# Mutating a nanobody against a Treponema PEGA domain-containing protein

The target was a PEGA domain-containing protein from Treponema, or possibly one domain of it. Its binding site was largely helical, with aromatic and aliphatic side chains set among serines and charged residues.

Target sequence: MKKNLSAIFFSLVLCSCATMKTEKVSLNGMVYDFYNEPVQGASVFVDGKEYCRTDVYGHFTIENKKSGFCVNLVVKKQGYETVSFTAGVSGAGNLAYIKMYSQEQLLYKAESLFSDGAVQDALSVLEHASEAGADTLSVFFQEALILCSLKEYKTAEEKLLSLLELGFDNPYIYLLLADIYQYGYVSMVPAKNYLKEFLSKISDSSVQLRYDSL

The binder was a 123-residue nanobody, numbered here sequentially along the chain, as is the target, rather than by an antibody scheme.

Starting nanobody: QVQLVESGGGLAQAGGSLRLSCAASGRTFSTDAMAWFRQPPGKEREFVAAGPFFLGITYYADSVKGRFTISRDNAKNTVYLQMNSLKPEDTAVYYCAASFRLFTRRPEDFDYWGQGTQVTVSS

A model of the two together, with the target as the first chain:
């Protein structure tokens, strides 16, 4: 149990000025990734202005803050999700523990959430992965699969068509589009046309059988 | 003729392990969604594990997460189910199934089925 951190505020911190002294204090932070490894060299922004960077241990310190005030923190690093939160400064010993995942780690987390049936959470994590610079094919295709599971076929289709517009030519894009039309829209002519697109790139007996049955 | 043939079932003790295999023949199944279903005694067939496998995607029923692992060897046209930490409630006939549809958990959406293999877990 983590009762030992009860004097430390995370995220939604209540700021109180009643009876507080005007002494200056520090806020210490620790930034770790999915594997609990330190995130070194992340830029720490305080109220919109870059203040410092995390050290080799993922640590940072924000000094000379008045007790009883809140600070808005944003932590950024190329290839990682951006983490934003508000921290309260009250007395000594202020500590912020921050998890900050890389784009690859976010993709793994989304897959795990999808497997667990936490479908909406998986979509949210994929959005963060995209913002962190994750591979567009990986993000959009997984989003399309998840959207199909929610029966949001129009949005899934739009994601897949965006991949084609961007120049991706992976045959599985056409296969999922065929699924959307056949099983989502129940529209067999476009489904058959998309299977034909797949077959123009890969000779596959399973897809050929499906094509012939429509 | 297209066939899916399960093997590797049998008797196990609680806490034990079994590995099921599903050998496919008659065509390649590399683009199919492959899945495992099970039918416990007196109950309807229920989903166990599946995935489209493109990009490495797989998924599991809540009841087997962390204990079962589905895997695939396209060169052997074979799908596996590694079952660890077995419980008596895992007792069922296990079926391998294939669908053209890339994402589904419903038995009625699967076009090809194996004959099933019995798994019995004693307490």
């Amino acid at each position: 149990m983590k009762k030992n951190l009860s004097a430390i505020f995370f995220s939604l911190v209540l700021c109180s000025c009643a009876t507080m002294k005007t002494e200056k204090v520090s806020l210490n932070g620790m930034v770790y990734d999915f594997y609990n490894e330190p995130v070194q060299g992340a830029s720490v922004f305080v109220d919109g202005k870059e203040y410092c960077r995390t050290d080799v241990y993922g640590h940072f310190t924000i000094e000379n803050k008045k007790s009883g005030f809140c600070v808005n923190l944003v932590v950024k690093k190329q290839g990682y999700e951006t983490v934003s939160f508000t921290a309260g400064v009250s007395g000594a010993g202020n500590l912020a523990y921050i998890k900050m995942y890389s784009q690859e780690q976010l993709l793994y987390k989304a897959e795990s959430l999808f497997s667990d049936g936490a479908v909406q959470d998986a979509l949210s994590v994929l959005e963060h992965a995209s913002e962190a610079g994750a591979d567009t094919l990986s993000v959009f295709f997984q989003e399309a699969l998840i959207l199909c599971s929610l029966k949001e076929y129009k949005t899934a289709e739009e994601k897949l068509l965006s991949l084609l517009e961007l120049g991706f030519d992976n045959p599985y894009i056409y296969l999922l589009l065929a699924d959307i039309y056949q099983y989502g829209y129940v529209s067999m002519v476009p489904a058959k046309n998309y299977l034909k697109e797949f077959l123009s790139k890969i000779s596959d007996s399973s897809v050929q059988l499906r094509y012939d049955s429509l | 003729q297209v066939q899916l043939v399960e093997s590797g079932g049998g008797l196990a003790q609680a806490g034990g392990s079994l590995r099921l295999s599903c050998a496919a023949s008659g065509r390649t199944f590399s683009t199919d969604a492959m899945a495992w279903f099970r039918q416990p005694p007196g109950k309807e067939r229920e989903f166990v594990a599946a995935g489209p496998f493109f990009l490495g995607i797989t998924y599991y029923a809540d009841s087997v997460k962390g204990r079962f692992t589905i895997s695939r060897d396209n060169a052997k046209n074979t799908v596996y189910l590694q079952m660890n930490s077995l419980k008596p409630e895992d007792t069922a006939v296990y079926y391998c199934a294939a669908s053209f549809r890339l994402f589904t958990r419903r038995p009625e959406d699967f076009d090809y089925w194996g004959q099933g293999t019995q798994v019995t877990v004693s307490s």

All structures and binding outcomes below were computed, and none was measured.

In the starting model, CDR1 lay against the target's Phe198, Ser206 and Val207, CDR2 covered its Phe141 and Tyr172, and CDR3 reached its Leu175, Leu176 and Arg210. Each trial mutated the parent, meaning the best nanobody up to that point.

## Trial 1: Gly56Ile and Thr58Ile

Gly56Ile with Thr58Ile gave much weaker computed binding than the parent. Both original CDR2 residues only grazed the target's Glu111, and the variant could not be placed reliably. Isoleucine may have strained the loop at the glycine or fitted poorly beside a carboxylate, but the two effects could not be separated.

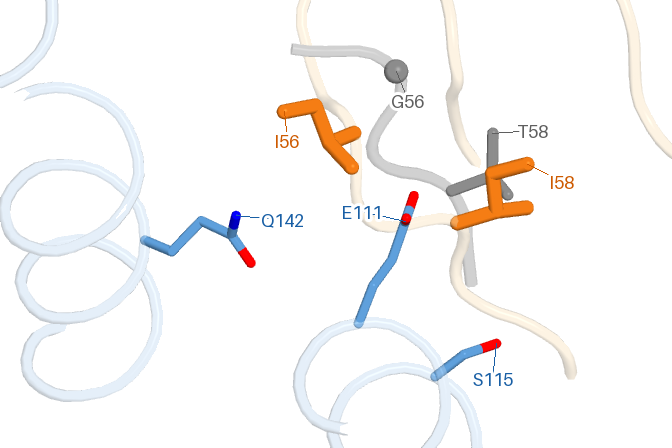
Gly56Ile and Thr58Ile laid onto the parent's pose near target Glu111, Ser115 and Gln142, with old side chains gray, new ones orange and target residues blue. The close-ups each come from a single predicted structure, whose polar contacts are dashed; only those that persist from model to model count as bonds in the text.

## Trial 2: Thr31Ile

Thr31Ile was predicted to be strongly detrimental to binding. This CDR1 threonine had rested against the target's Phe198 and Val207, and the variant had no dependable pose. Those greasy neighbours might seem to invite isoleucine, but its extra bulk or missing hydroxyl apparently mattered more.

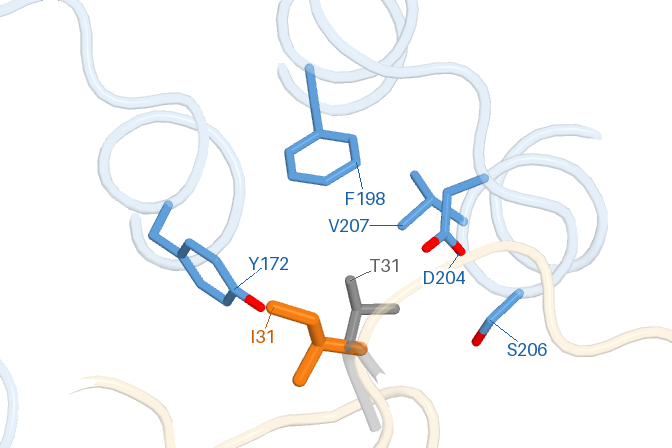
Thr31Ile laid onto the parent's pose near target Phe198, Asp204 and Val207.

## Trial 3: Arg101Glu

The binder bearing Arg101Glu was expected to engage the target less tightly than the parent. The CDR3 arginine had lain against the target's Tyr183, and the variant's placement was uncertain. Glutamate is shorter and would bring negative charge near the target's Asp179, either of which could have hurt.

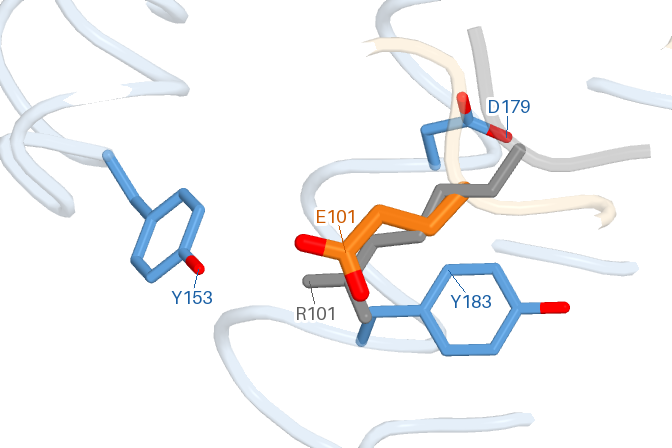
Arg101Glu with target Tyr153, Asp179 and Tyr183.

## Trial 4: Asp32Gln

Compared with the parent, Asp32Gln showed a predicted loss of affinity. Asp32, in CDR1, had hydrogen-bonded to the target's Ser206, and no trustworthy pose emerged with glutamine. An amide can also accept a hydrogen bond, so the aspartate's shorter reach or its charge probably counted.

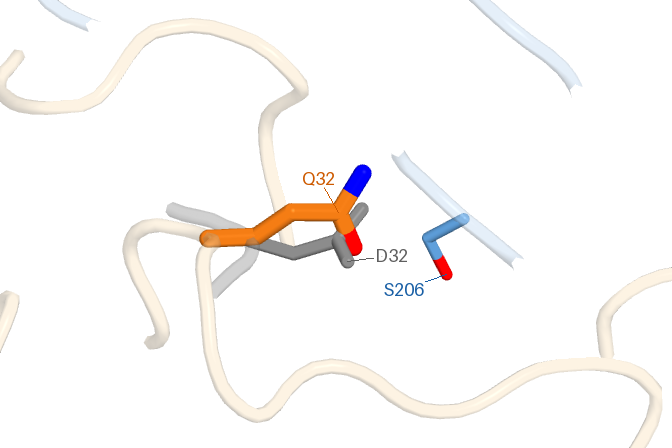
Asp32Gln beside target Ser206.

## Trial 5: Asp32Leu

In models of the complex, Asp32Leu bound far less favorably than the parent. It too lacked a reliable pose. Leucine's side chain cannot hydrogen-bond to the target's Ser206 at all, which may explain why it fared worse than glutamine.

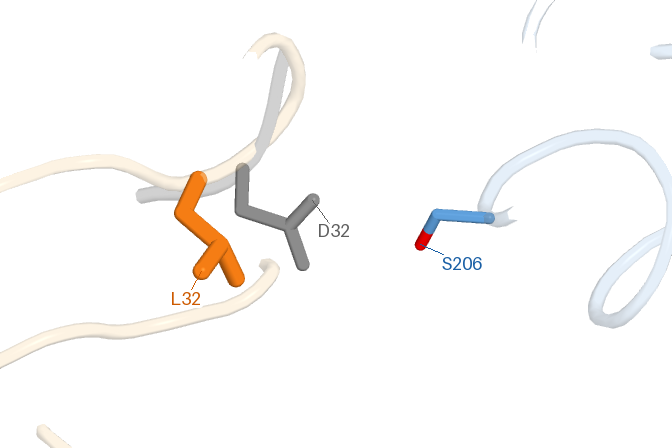
Asp32Leu beside target Ser206.

## Trial 6: Arg106Glu

Arg106Glu gave tighter computed binding, and the variant became the parent. Neither side chain at this CDR3 position made lasting contact with the target. Elsewhere, the binder's Tyr59 gained contact with target Glu111, and its Leu102 with target Tyr172. The effect was presumably indirect, through loop shape or overall charge, and the contacts did not settle which.

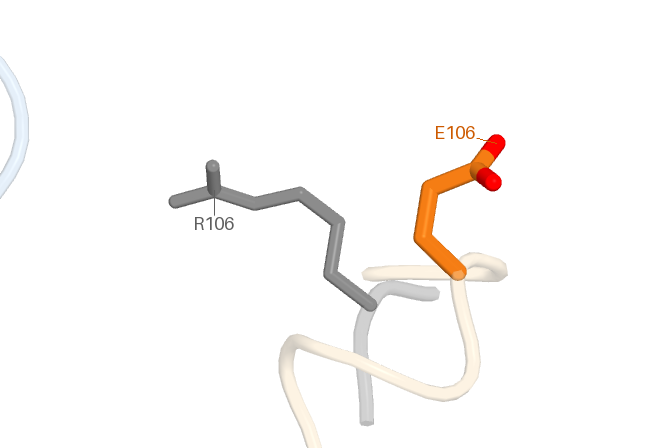
Arg106Glu, with no target residue close enough to draw.

## Trial 7: Leu55Tyr and Ile57Leu

Leu55Tyr with Ile57Leu was predicted to benefit binding, and both were carried forward. At CDR2 position 55, tyrosine kept the target's Ser138 and Phe141 while trading Leu137 for Gln142. At 57, leucine kept the target's Leu145 but moved from Phe141 and Gln142 to Glu111 and Phe114. The pair may have fitted these helices better, though neither mutation could be credited alone.

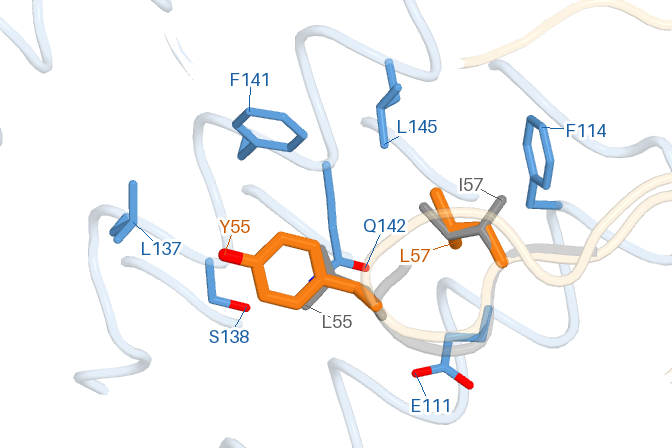
Leu55Tyr and Ile57Leu, the old binder laid onto the new pose, with target Glu111, Phe114, Phe141, Gln142 and Leu145.

## Trial 8: Leu57Lys and Phe103Trp

The binder bearing Leu57Lys and Phe103Trp engaged the target much less tightly in the prediction. Lys57 formed a salt bridge with the target's Glu111 but gave up Phe114 and Leu145. In CDR3, Trp103 also left the target's Phe114, keeping Ser149 and spreading toward Tyr153, Leu176, Asp179 and Tyr183. The new contacts perhaps failed to repay the lost hydrophobic cover, but either mutation could have been responsible.

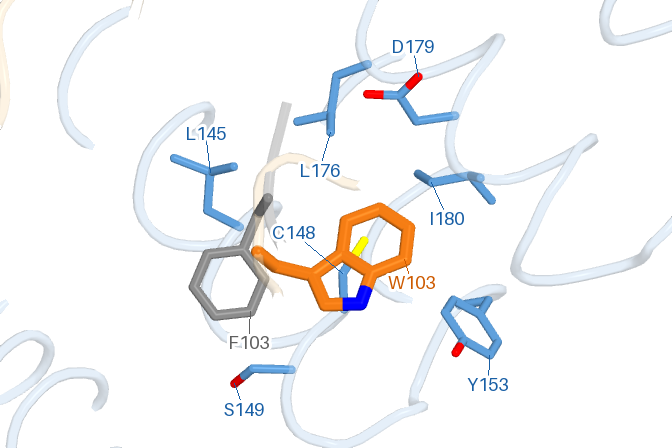
Phe103Trp among target Cys148, Ser149, Tyr153, Leu176 and Asp179.

## Trial 9: Tyr55Leu and Leu102Val

Relative to the parent, Tyr55Leu with Leu102Val showed a predicted gain in affinity, and this variant became the parent. The restored Leu55 sat against the target's Leu137 and Phe141, letting go of Ser138 and Gln142. Val102, in CDR3, retained the leucine's contacts with target Leu175 and Leu176 and its backbone hydrogen bond to Asp179, and added Phe141. The binder's Ser30 also gained hydrogen bonds to target Tyr172 and Asp204. Smaller aliphatic side chains may have seated better around the target's Phe141, although their contributions were not separated.

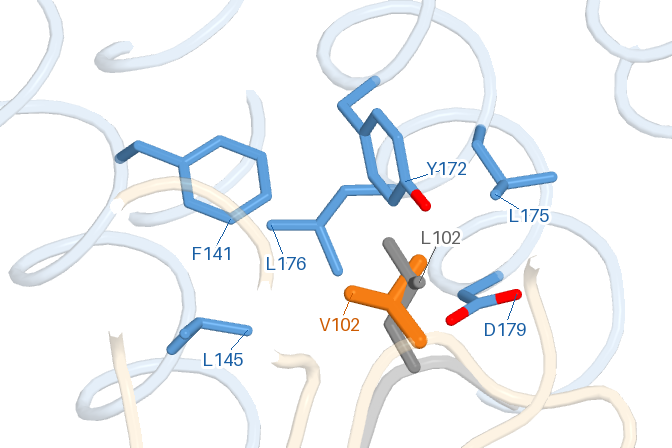
Leu102Val with target Phe141, Leu175, Leu176 and Asp179.

## Trial 10: Thr31Ile and Phe54Leu

The modelled Thr31Ile and Phe54Leu variant bound far less favorably than the parent. Ile31 still touched the target's Leu175 and Val207 but lost Phe198. In CDR2, Leu54 kept the target's Phe141 and Tyr172 but lost Asn170. Thr31Ile had already done badly alone in an earlier parent, so it could have accounted for the drop, leaving the cost of Phe54Leu unknown.

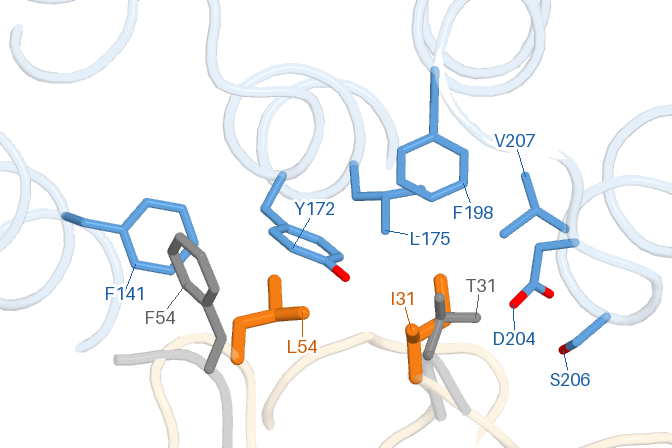
Thr31Ile and Phe54Leu with target Phe141, Tyr172, Leu175, Phe198 and Val207.

## Trial 11: Phe54Pro and Phe100Asn

Phe54Pro with Phe100Asn gave much weaker computed binding. Pro54 stayed by the target's Phe141 and Tyr172 but no longer reached Asn170. In CDR3, Phe100 had leaned on the target's Leu209 and Arg210, whereas asparagine kept only the backbone hydrogen bond to Arg210. The whole pose shifted, plausibly because aromatic support had gone from both loops at once.

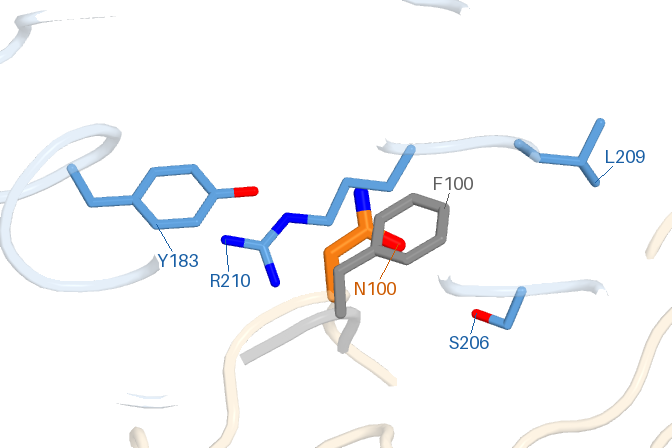
Phe100Asn with target Tyr183, Leu209 and Arg210.

## Trial 12: Thr28Leu and Leu55Tyr

Thr28Leu with Leu55Tyr was predicted to be highly detrimental to binding. In the parent, CDR1's Thr28 hydrogen-bonded to the target's Ser205 through both backbone and side chain, while Leu55 met the target's Leu137 and Phe141. The variant could not be positioned with confidence. Since Tyr55 had featured in an earlier improvement, the leucine at 28 was the likelier culprit, though it was never tested alone.

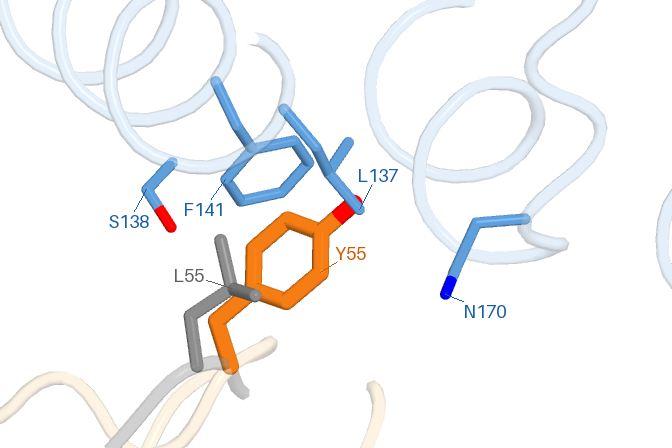
Leu55Tyr laid onto the parent's pose near target Leu137, Ser138 and Phe141.

## Trial 13: Leu57Ile and Phe100Glu

The binder bearing Leu57Ile and Phe100Glu was expected to engage the target less tightly than the parent. Position 57 now touched the target's Glu111 but no longer Gln142. Glu100 stayed with the target's Arg210 and hydrogen-bonded to Gln182 and Tyr183, but lost Leu209. The binder's Arg27 also let go of target Ser206. The new polar bonds apparently did not offset these losses.

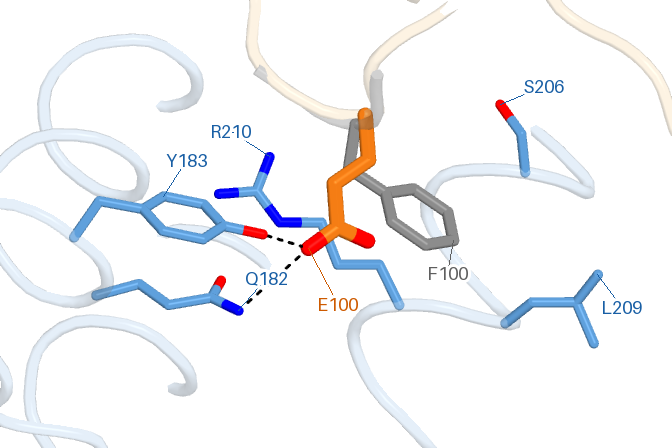
Phe100Glu with target Gln182, Tyr183, Leu209 and Arg210.

## Trial 14: Thr28Asn and Ser30Thr

Compared with the parent, Thr28Asn with Ser30Thr showed essentially no change in predicted affinity, and the parent was retained. The backbone hydrogen bonds from these CDR1 positions to the target's Ser205 and Tyr172 survived, while the side-chain bonds to Ser205 and Asp204 went. The binder's Thr31 picked up Asp204 instead, which may have compensated. Side-chain bonds at these positions thus looked replaceable.

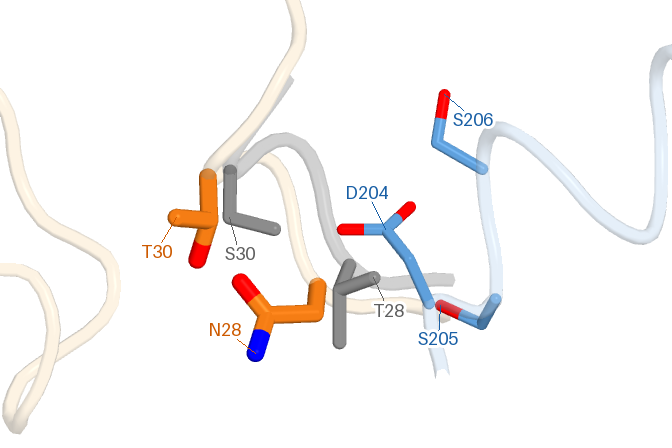
Thr28Asn and Ser30Thr with target Asp204, Ser205 and Ser206.

## Trial 15: Phe100Arg

In the modelled complex, Phe100Arg bound far less favorably than the parent. Arginine still lay against the target's Arg210 and kept the backbone hydrogen bond, but lost Leu209. Like charges may have added a penalty. However, neutral, acidic and basic replacements had all lost that leucine, which pointed to the hydrophobic ring as the useful feature.

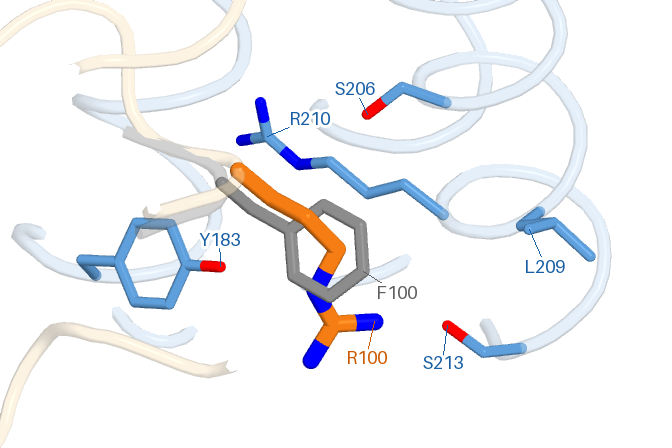
Phe100Arg with target Tyr183, Leu209 and Arg210.

## What this target wants from a binder

The best design came from trial 9 and carried Ile57Leu, Leu102Val and Arg106Glu. It was predicted to bind far better than the starting nanobody, with a confidently modelled interface.

Final nanobody: QVQLVESGGGLAQAGGSLRLSCAASGRTFSTDAMAWFRQPPGKEREFVAAGPFFLGLTYYADSVKGRFTISRDNAKNTVYLQMNSLKPEDTAVYYCAASFRVFTREPEDFDYWGQGTQVTVSS

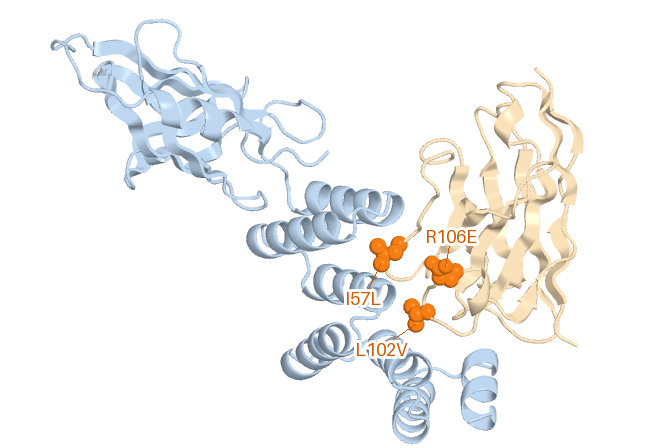
The final complex, with the target pale blue, the binder pale orange and the side chains that differ from the start as orange spheres.

The predictions favored a hydrophobic centre, with the binder's Phe54, Leu55 and Val102 gathered around the target's Phe141 and Val102 also meeting Leu175 and Leu176. Alongside, they favored Leu57 near the target's Glu111, Phe103 against its Phe114 and Phe100 against its Leu209 and Arg210. Of these, only position 100 was tested alone. Arg101 was preferred to glutamate beside the target's Tyr183, while glutamate was preferred at position 106, away from the target.

In CDR1, the models favored compact polar residues: Thr31 against the target's Phe198 and Val207, and Asp32 bonded to its Ser206. Positions 28 and 30 tolerated a conservative polar pair. The framework's Lys65 formed a salt bridge with the target's Asp116 but was never varied.

The predictions argued against isoleucine at 31, glutamine or leucine at 32, paired isoleucines at 56 and 58, and trading hydrophobic contact at 57 or 100 for a new polar interaction.